# Side chains at the interface of a FliSB minibinder

## The sequences and the site

The target was the flagellar secretion chaperone FliSB of Pseudomonas aeruginosa: MYAMKAMKQYQQVSIEAQVSDANPHRLIQLLMQGGLERLAQARGAMEREQIPEKGILIGKAIGIIGGLREALDSERGGELAGNLDRLYEYMIARLVEANTSNDTSLLDEVSALLLEVKSGWDGISH

The starting design was a 78-residue minibinder: SDDEIEEIIEEFDEMDDDEKASLVSTLLQLLGLIVLKKGKDSPEAKEVEDLLKKLEERDPSAFKEVRDKYLKVYKEFA

Computed backbone of the complex, before any changes:
């Protein structure tokens, strides 16, 4: 019990130290990775019929995607920013549907889309 | 294009802090898509990278604000 709480606090401090100097590009990568991890966890929770846990995890994935979406200026970003805004909107809508229907295929769909988008940022990091 | 880049830079100087952060964030996110579609060495990707460098030189605090906004989302949800 104490070891698990201490380990969570240790992990939280280590993550904050790693991201405190991260540039915005690295943070986008971390956000997308976090989204993929929340979706994978939600998929497992859904398969095990852990409904409250699954809802929390899908909610966190929605929060990450929503945060990226809110940062966009679709008016100044042109057609490409508008397309990205609509892609995020689609992902969120599919996650809401996945949560209500308990349909893992919708989680897989969003995970594939998010992974594809993330691959562009991964290409920059080197 | 060069004319479009110079116009963006002039408009950037007139933006408030929130507008600057939103533009920078938009360009950062679009860069990932351009790299995905056209490659990291494409002229389009290099043009956006160069624009981001010029904007950072003009107002580094706008980039710090974008970083802080993404970090807040990370801490809340990731």

Two binder helices covered a largely hydrophobic site. Helix 2 lay against target Leu72, Leu80, Trp121 and Ile124, while helix 4 ran across target Val19, Leu27, Leu31 and Ile64. All structures and outcomes described here were computed, not measured, and real binding may differ.

Each variant introduced substitutions into the baseline, the best binder design up to that point, and was compared with it.

## Helix 4 and the end of helix 2

Following Y70L, predicted binding was essentially unaltered. Binder Tyr70 had rested against target Leu27, Ile28, Leu31 and Ala71. Leucine exchanged Ala71 for Pro24 and kept the rest, suggesting that this hydrophobic patch did not strictly require a ring.

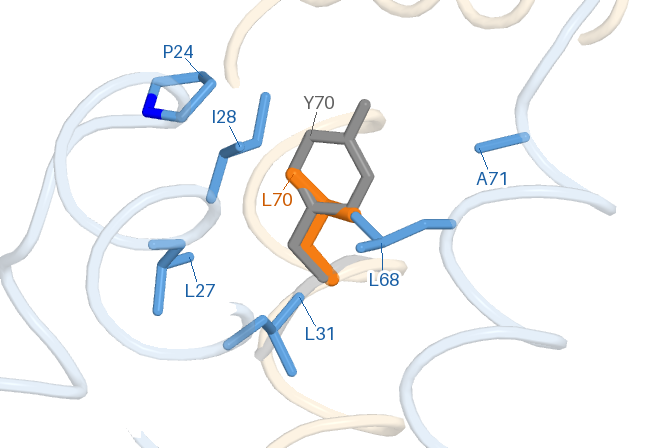
Y70L is shown with the old side chain in gray, the new in orange, and target residues, including Leu27, Ile28 and Leu31, in blue. The close-ups each come from a single predicted structure, whose polar contacts are dashed; the text goes by what most predictions agree on, which may be fewer bonds.

With Y70F, the binder ranked slightly above the baseline in predicted binding. Phenylalanine kept the tyrosine's contacts and added target Leu68, perhaps because a ring without a hydroxyl settled more easily among nonpolar groups. Y70F was carried forward.

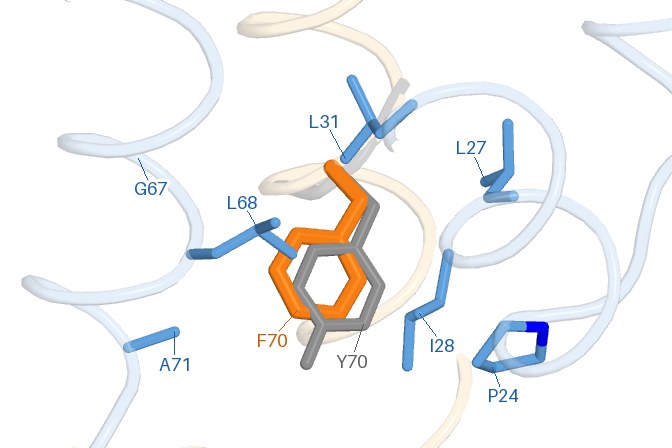
Y70F is shown among target Leu27, Ile28, Leu31, Leu68 and Ala71.

With V35I and K40Y installed, the design was expected to be an inferior binder. Binder Val35 had fitted against target Gly120, Gly123 and Ile124, but isoleucine retained only Ile124. In the binder loop, Lys40 had grazed the target, and tyrosine found no lasting partner. The glycine surface may suit the smaller valine, although neither substitution was tested alone.

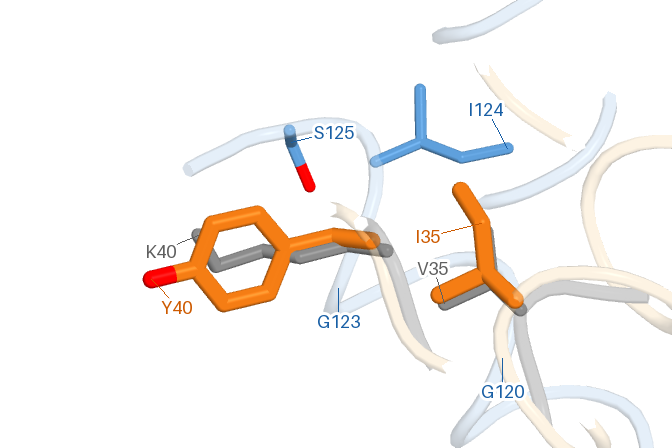
V35I and K40Y are shown with target Gly120, Gly123, Ile124 and Ser125.

## Ser25 and the C-terminal helix of the binder

For the variant combining F70V and F77Y, the computed result was a large loss of binding. Binder Tyr77 preserved the contacts with target Lys60, Gly63 and Ile64, whereas Val70 gave up target Leu31, Leu68 and Ala71. Valine was probably too short to fill the space left by the ring.

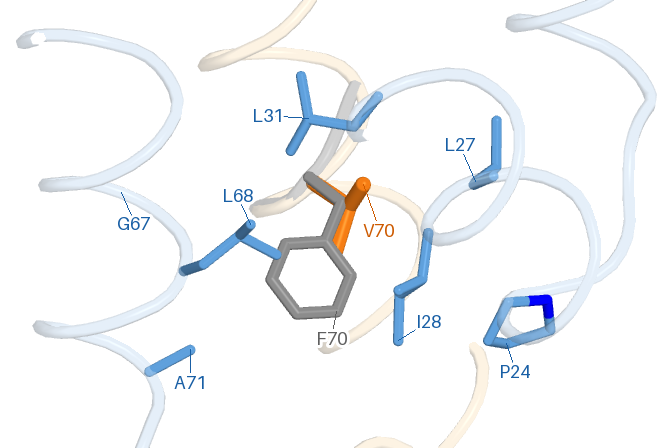
F70V is shown with target Leu27, Ile28, Leu31 and Leu68.

Modelling of S25T with V73K placed the variant far below the baseline. Threonine lost the hydrogen bond from binder Ser25 to the backbone of target Ala71. Lysine kept the valine's contacts with target Leu31 and Gly67 and added a salt bridge to target Glu70. Either branching at position 25 or a charge beside a nonpolar surface could have outweighed that gain.

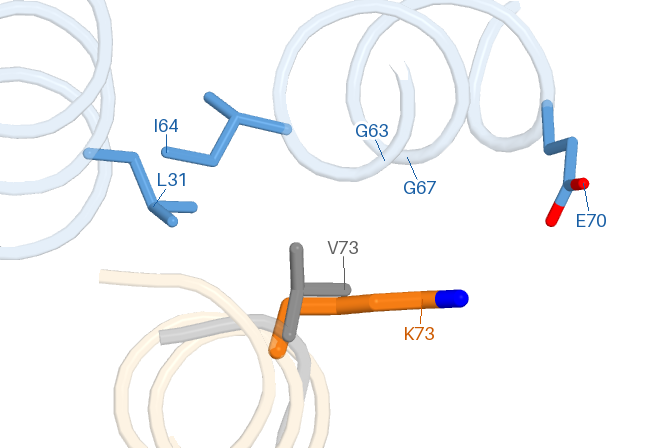
V73K is shown beside target Leu31, Gly67 and Glu70.

Checked in silico, K75H with F77M appeared to weaken binding. Histidine met target Glu16, where lysine had only brushed target Ser20. Binder Met77 gained a backbone hydrogen bond to target Arg38 but lost the ring's contact with target Lys60. A flexible chain may have covered this surface less well, though the substitutions were not separated.

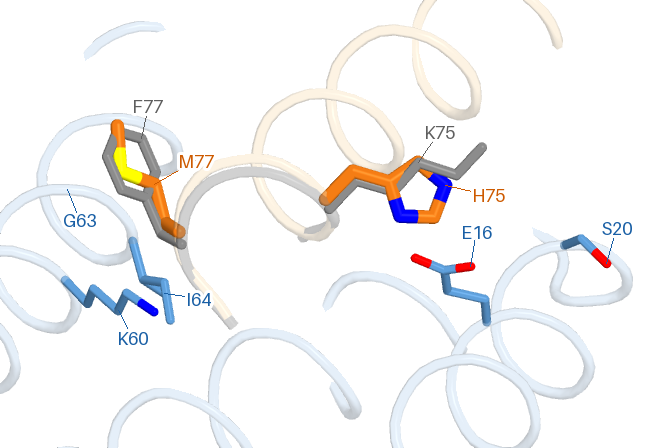
K75H and F77M are shown with target Glu16, Ser20, Lys60 and Ile64.

Following S25A and F77Y, predicted binding was about the same. Alanine could not hydrogen-bond to target Ala71 and scarcely reached it, while tyrosine covered target Lys60, Gly63 and Ile64 as phenylalanine had. The serine's hydrogen bond therefore seemed dispensable.

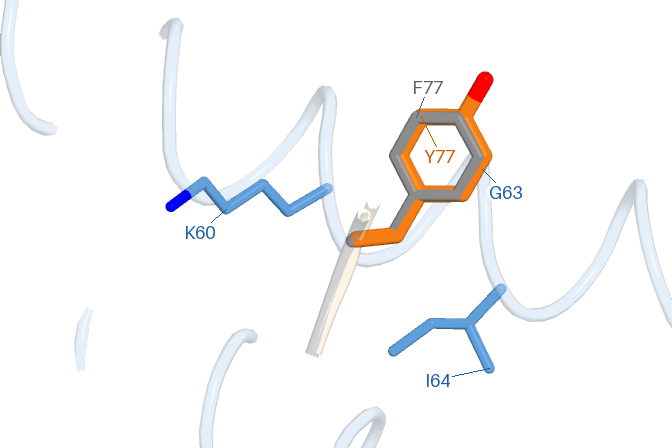
F77Y is shown against target Lys60, Gly63 and Ile64.

With V73I, the binder ranked alongside the baseline in the predictions. Both side chains touched target Leu31 and Gly67, and the extra carbon found no new partner.

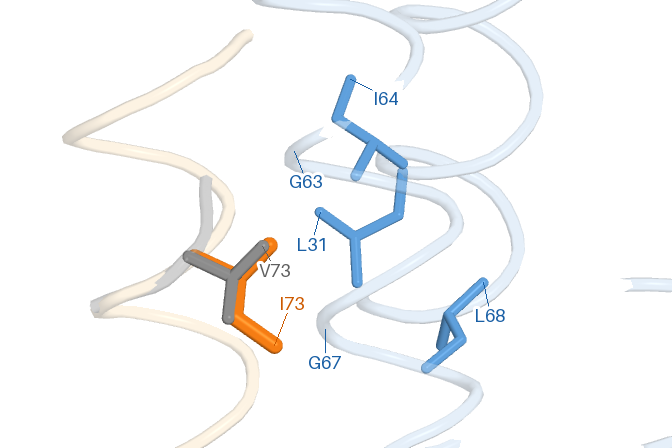
V73I is shown near target Leu31, Ile64 and Gly67.

With F77Y alone installed, the design was expected to be an equivalent binder. The ring still lay on target Lys60, Gly63 and Ile64. This tolerance pointed to F70V as the likely cause of the large loss when the two were paired.

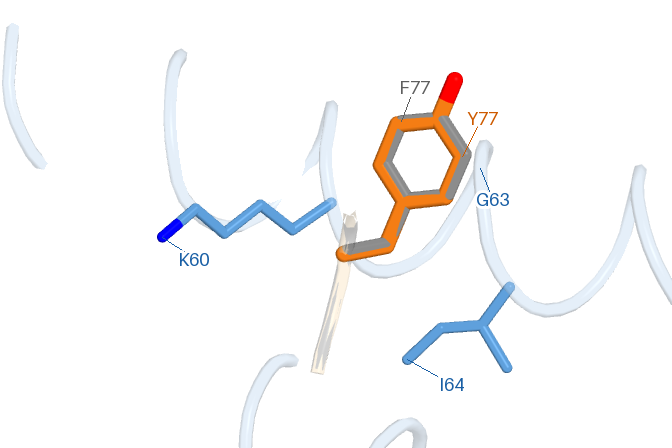
F77Y is shown with target Lys60, Gly63 and Ile64.

For Y74W with F77S, the computed result was a loss relative to the baseline. Tryptophan kept target Val19 and Leu31, left Leu30 and reached Ile15 and Gly34, while serine lost target Gly63. Both variants lacking a ring at binder position 77 had thus fared worse, although each carried another substitution that might have been responsible.

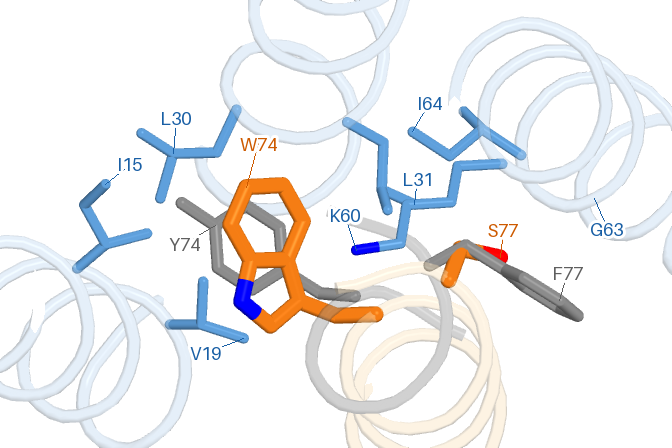
Y74W and F77S are shown with target Ile15, Val19, Leu31, Lys60 and Ile64.

Modelling of S25A alone placed it level with the baseline. Alanine stayed against target Ala71 without the hydrogen bond, suggesting that a small side chain was sufficient there.

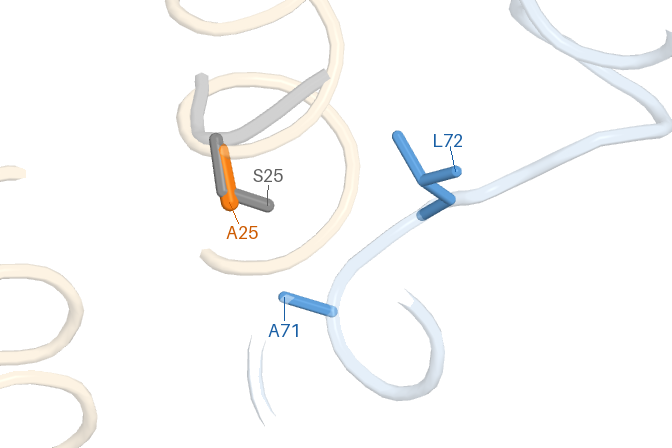
S25A is shown beside target Ala71 and Leu72.

## Helix 2 against target Ala71 to Leu84

Checked in silico, L33F with K37L appeared to strengthen binding. In the baseline, binder Leu33 touched target Leu80, and phenylalanine extended this contact to target Leu84. Binder Lys37 had lacked a stable partner, and leucine just reached target Leu80. Fuller coverage of these nonpolar side chains plausibly helped, but the credit belonged to the pair, and both were carried forward.

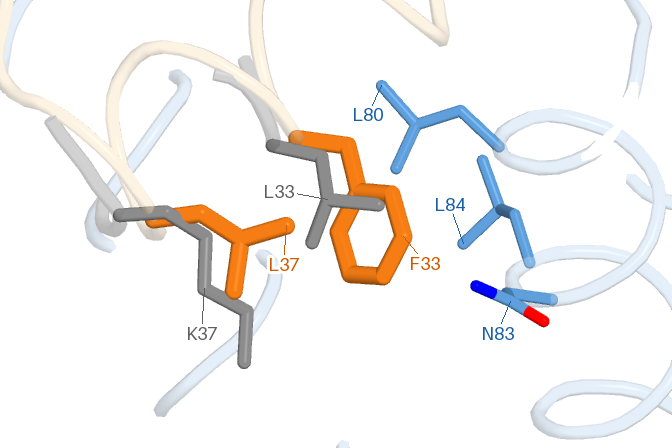
L33F and K37L are shown with target Leu80, Asn83 and Leu84.

Following S25Y, predicted binding was greatly reduced. Where serine had met only target Ala71, tyrosine also touched Leu68 and Leu72 and hydrogen-bonded to the target backbone at Gly67 and Leu68. However, binder Gln29, Phe33 and Phe70 lost their packing against target Leu68, Leu80 and Ala71, respectively. The bulky ring probably made its contacts by displacing its neighbours.

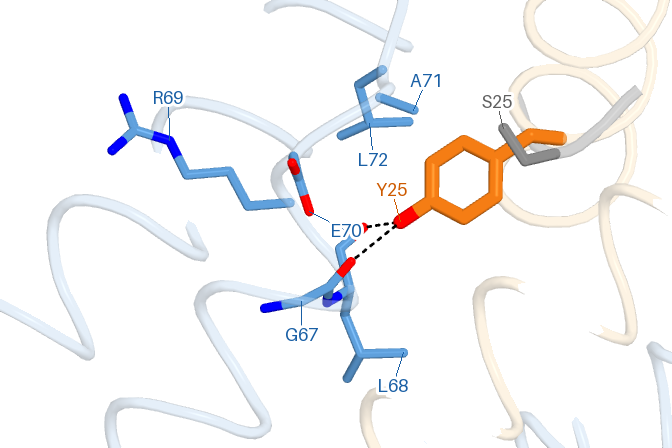
S25Y is shown among target Gly67, Leu68, Ala71 and Leu72.

## The hydrophobic face of helix 4

With V73I and F77Y together, the binder was predicted to rank alongside the baseline. Isoleucine retained target Leu31 and Gly67, and tyrosine retained target Lys60, Gly63 and Ile64, just as each had separately.

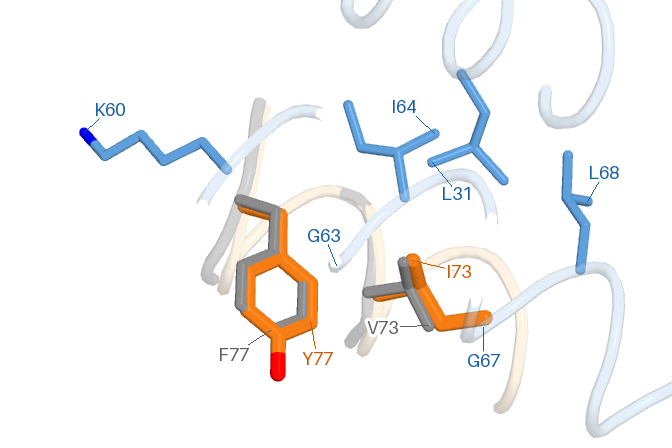
V73I and F77Y are shown with target Leu31, Lys60, Ile64 and Gly67.

With only F77Y installed on this baseline, the design was again expected to bind about equally well. The ring's contacts were unchanged, and the hydroxyl gained no hydrogen bond to the target.

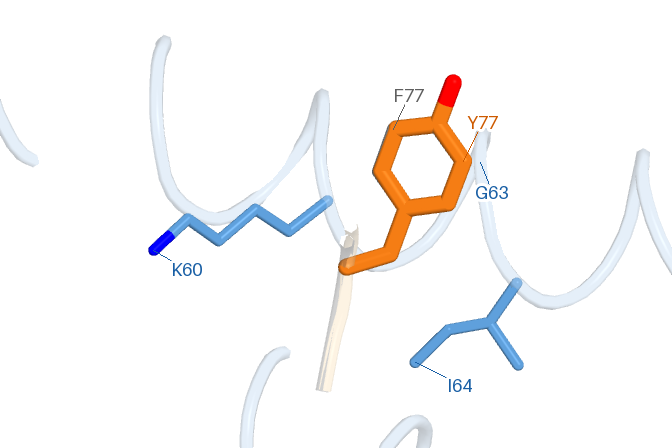
F77Y is shown beside target Lys60, Gly63 and Ile64.

For the reversion F70Y, the computed result was parity with the baseline. Tyrosine kept target Leu27, Ile28 and Leu31 but traded Leu68 and Ala71 for Pro24. Phenylalanine's earlier slight advantage was not evident in this background, though Phe70 remained in the baseline.

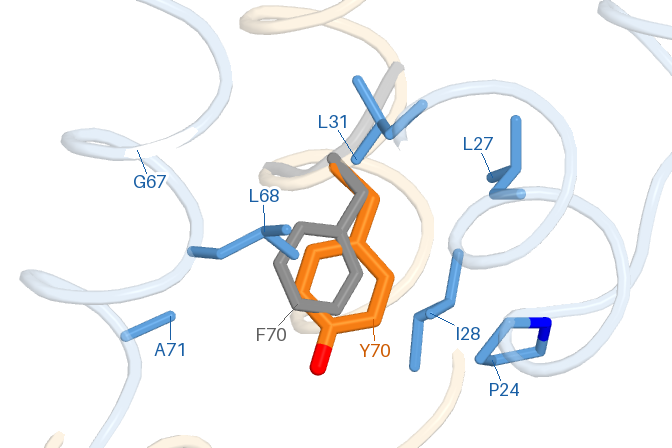
F70Y is shown among target Pro24, Leu27, Ile28, Leu31 and Leu68.

## Helix 2 near target Pro24 and Ile124

Modelling of L31H placed it slightly above the baseline. Histidine rested on target Ile124, as leucine had, so its own contacts did not explain the gain. Nearby, binder Leu28 exchanged packing against target Trp121 for a backbone hydrogen bond to it, and binder Gln29 came into contact with the same tryptophan. This small rearrangement may have helped, and L31H was carried forward.

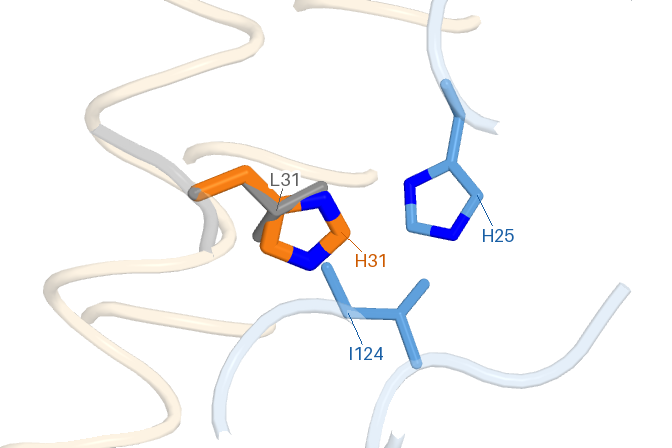
L31H is shown with target His25 and Ile124.

Checked in silico, L28V made little difference to binding. Valine kept target Pro24 and added His25 and Ile28, but the backbone hydrogen bond to target Trp121 disappeared.

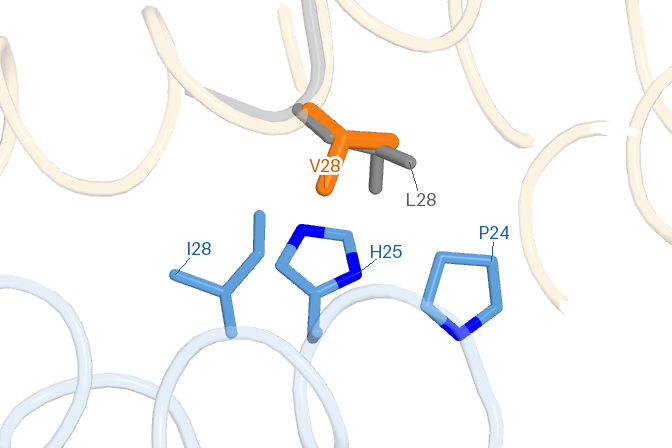
L28V is shown beside target Pro24, His25 and Ile28.

Following S25A and L28V together, predicted binding was essentially unaltered. Alanine touched target Ala71 without hydrogen-bonding to it. Valine again met target Pro24, His25 and Ile28, this time keeping the backbone bond to target Trp121. Its wider contacts brought no evident benefit, and the baseline stood.

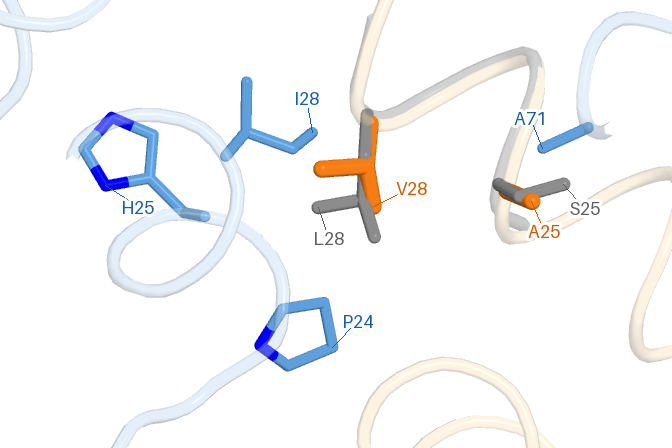
S25A and L28V are shown with target Pro24, His25, Ile28 and Ala71.

## The interface as a whole

The best design carried L31H, L33F, K37L and Y70F. It was predicted to bind far better than the starting design, and its interface was modelled with confidence.

Its sequence was: SDDEIEEIIEEFDEMDDDEKASLVSTLLQLHGFIVLLKGKDSPEAKEVEDLLKKLEERDPSAFKEVRDKFLKVYKEFA

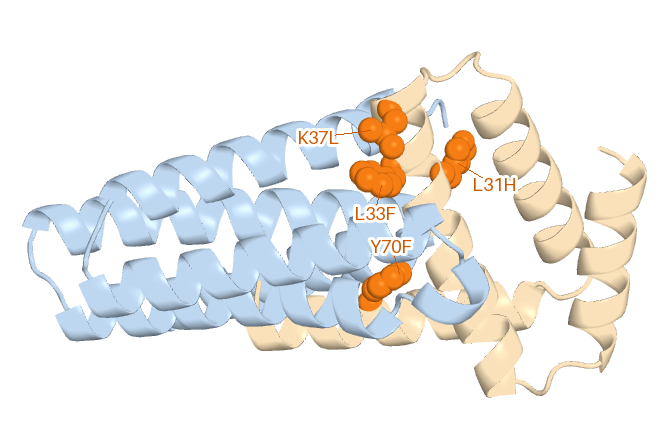
The final complex is shown with the target in pale blue, the binder in pale orange and the side chains changed from the start as orange spheres.

On binder helix 4, the predictions favored broad hydrophobic coverage. Position 70 suited a large side chain against target Leu27, Ile28 and Leu31, with phenylalanine at most slightly ahead of tyrosine and leucine. Position 73 accepted valine or isoleucine, and position 77 accepted phenylalanine or tyrosine. Binder Tyr74 covered target Val19, Leu30 and Leu31, supported by binder Arg67 and Leu71, which were never varied.

On helix 2, they favored Phe33 together with Leu37 near target Leu80, serine or alanine at position 25, leucine or valine at 28 and, slightly, histidine at 31. Binder Val35 covered target Gly120 and Gly123, while the unvaried Gln29 hydrogen-bonded to target Tyr88 and the backbone of target Leu68.

The predictions argued most clearly against a bulky residue at binder position 25 and, by inference, a short one at 70. Evidence from paired substitutions also cautioned against removing the ring at 77, combining Thr25 with Lys73, or combining Ile35 with Tyr40. Overall, they favored side chains that covered the target's nonpolar patches without disturbing neighbouring contacts.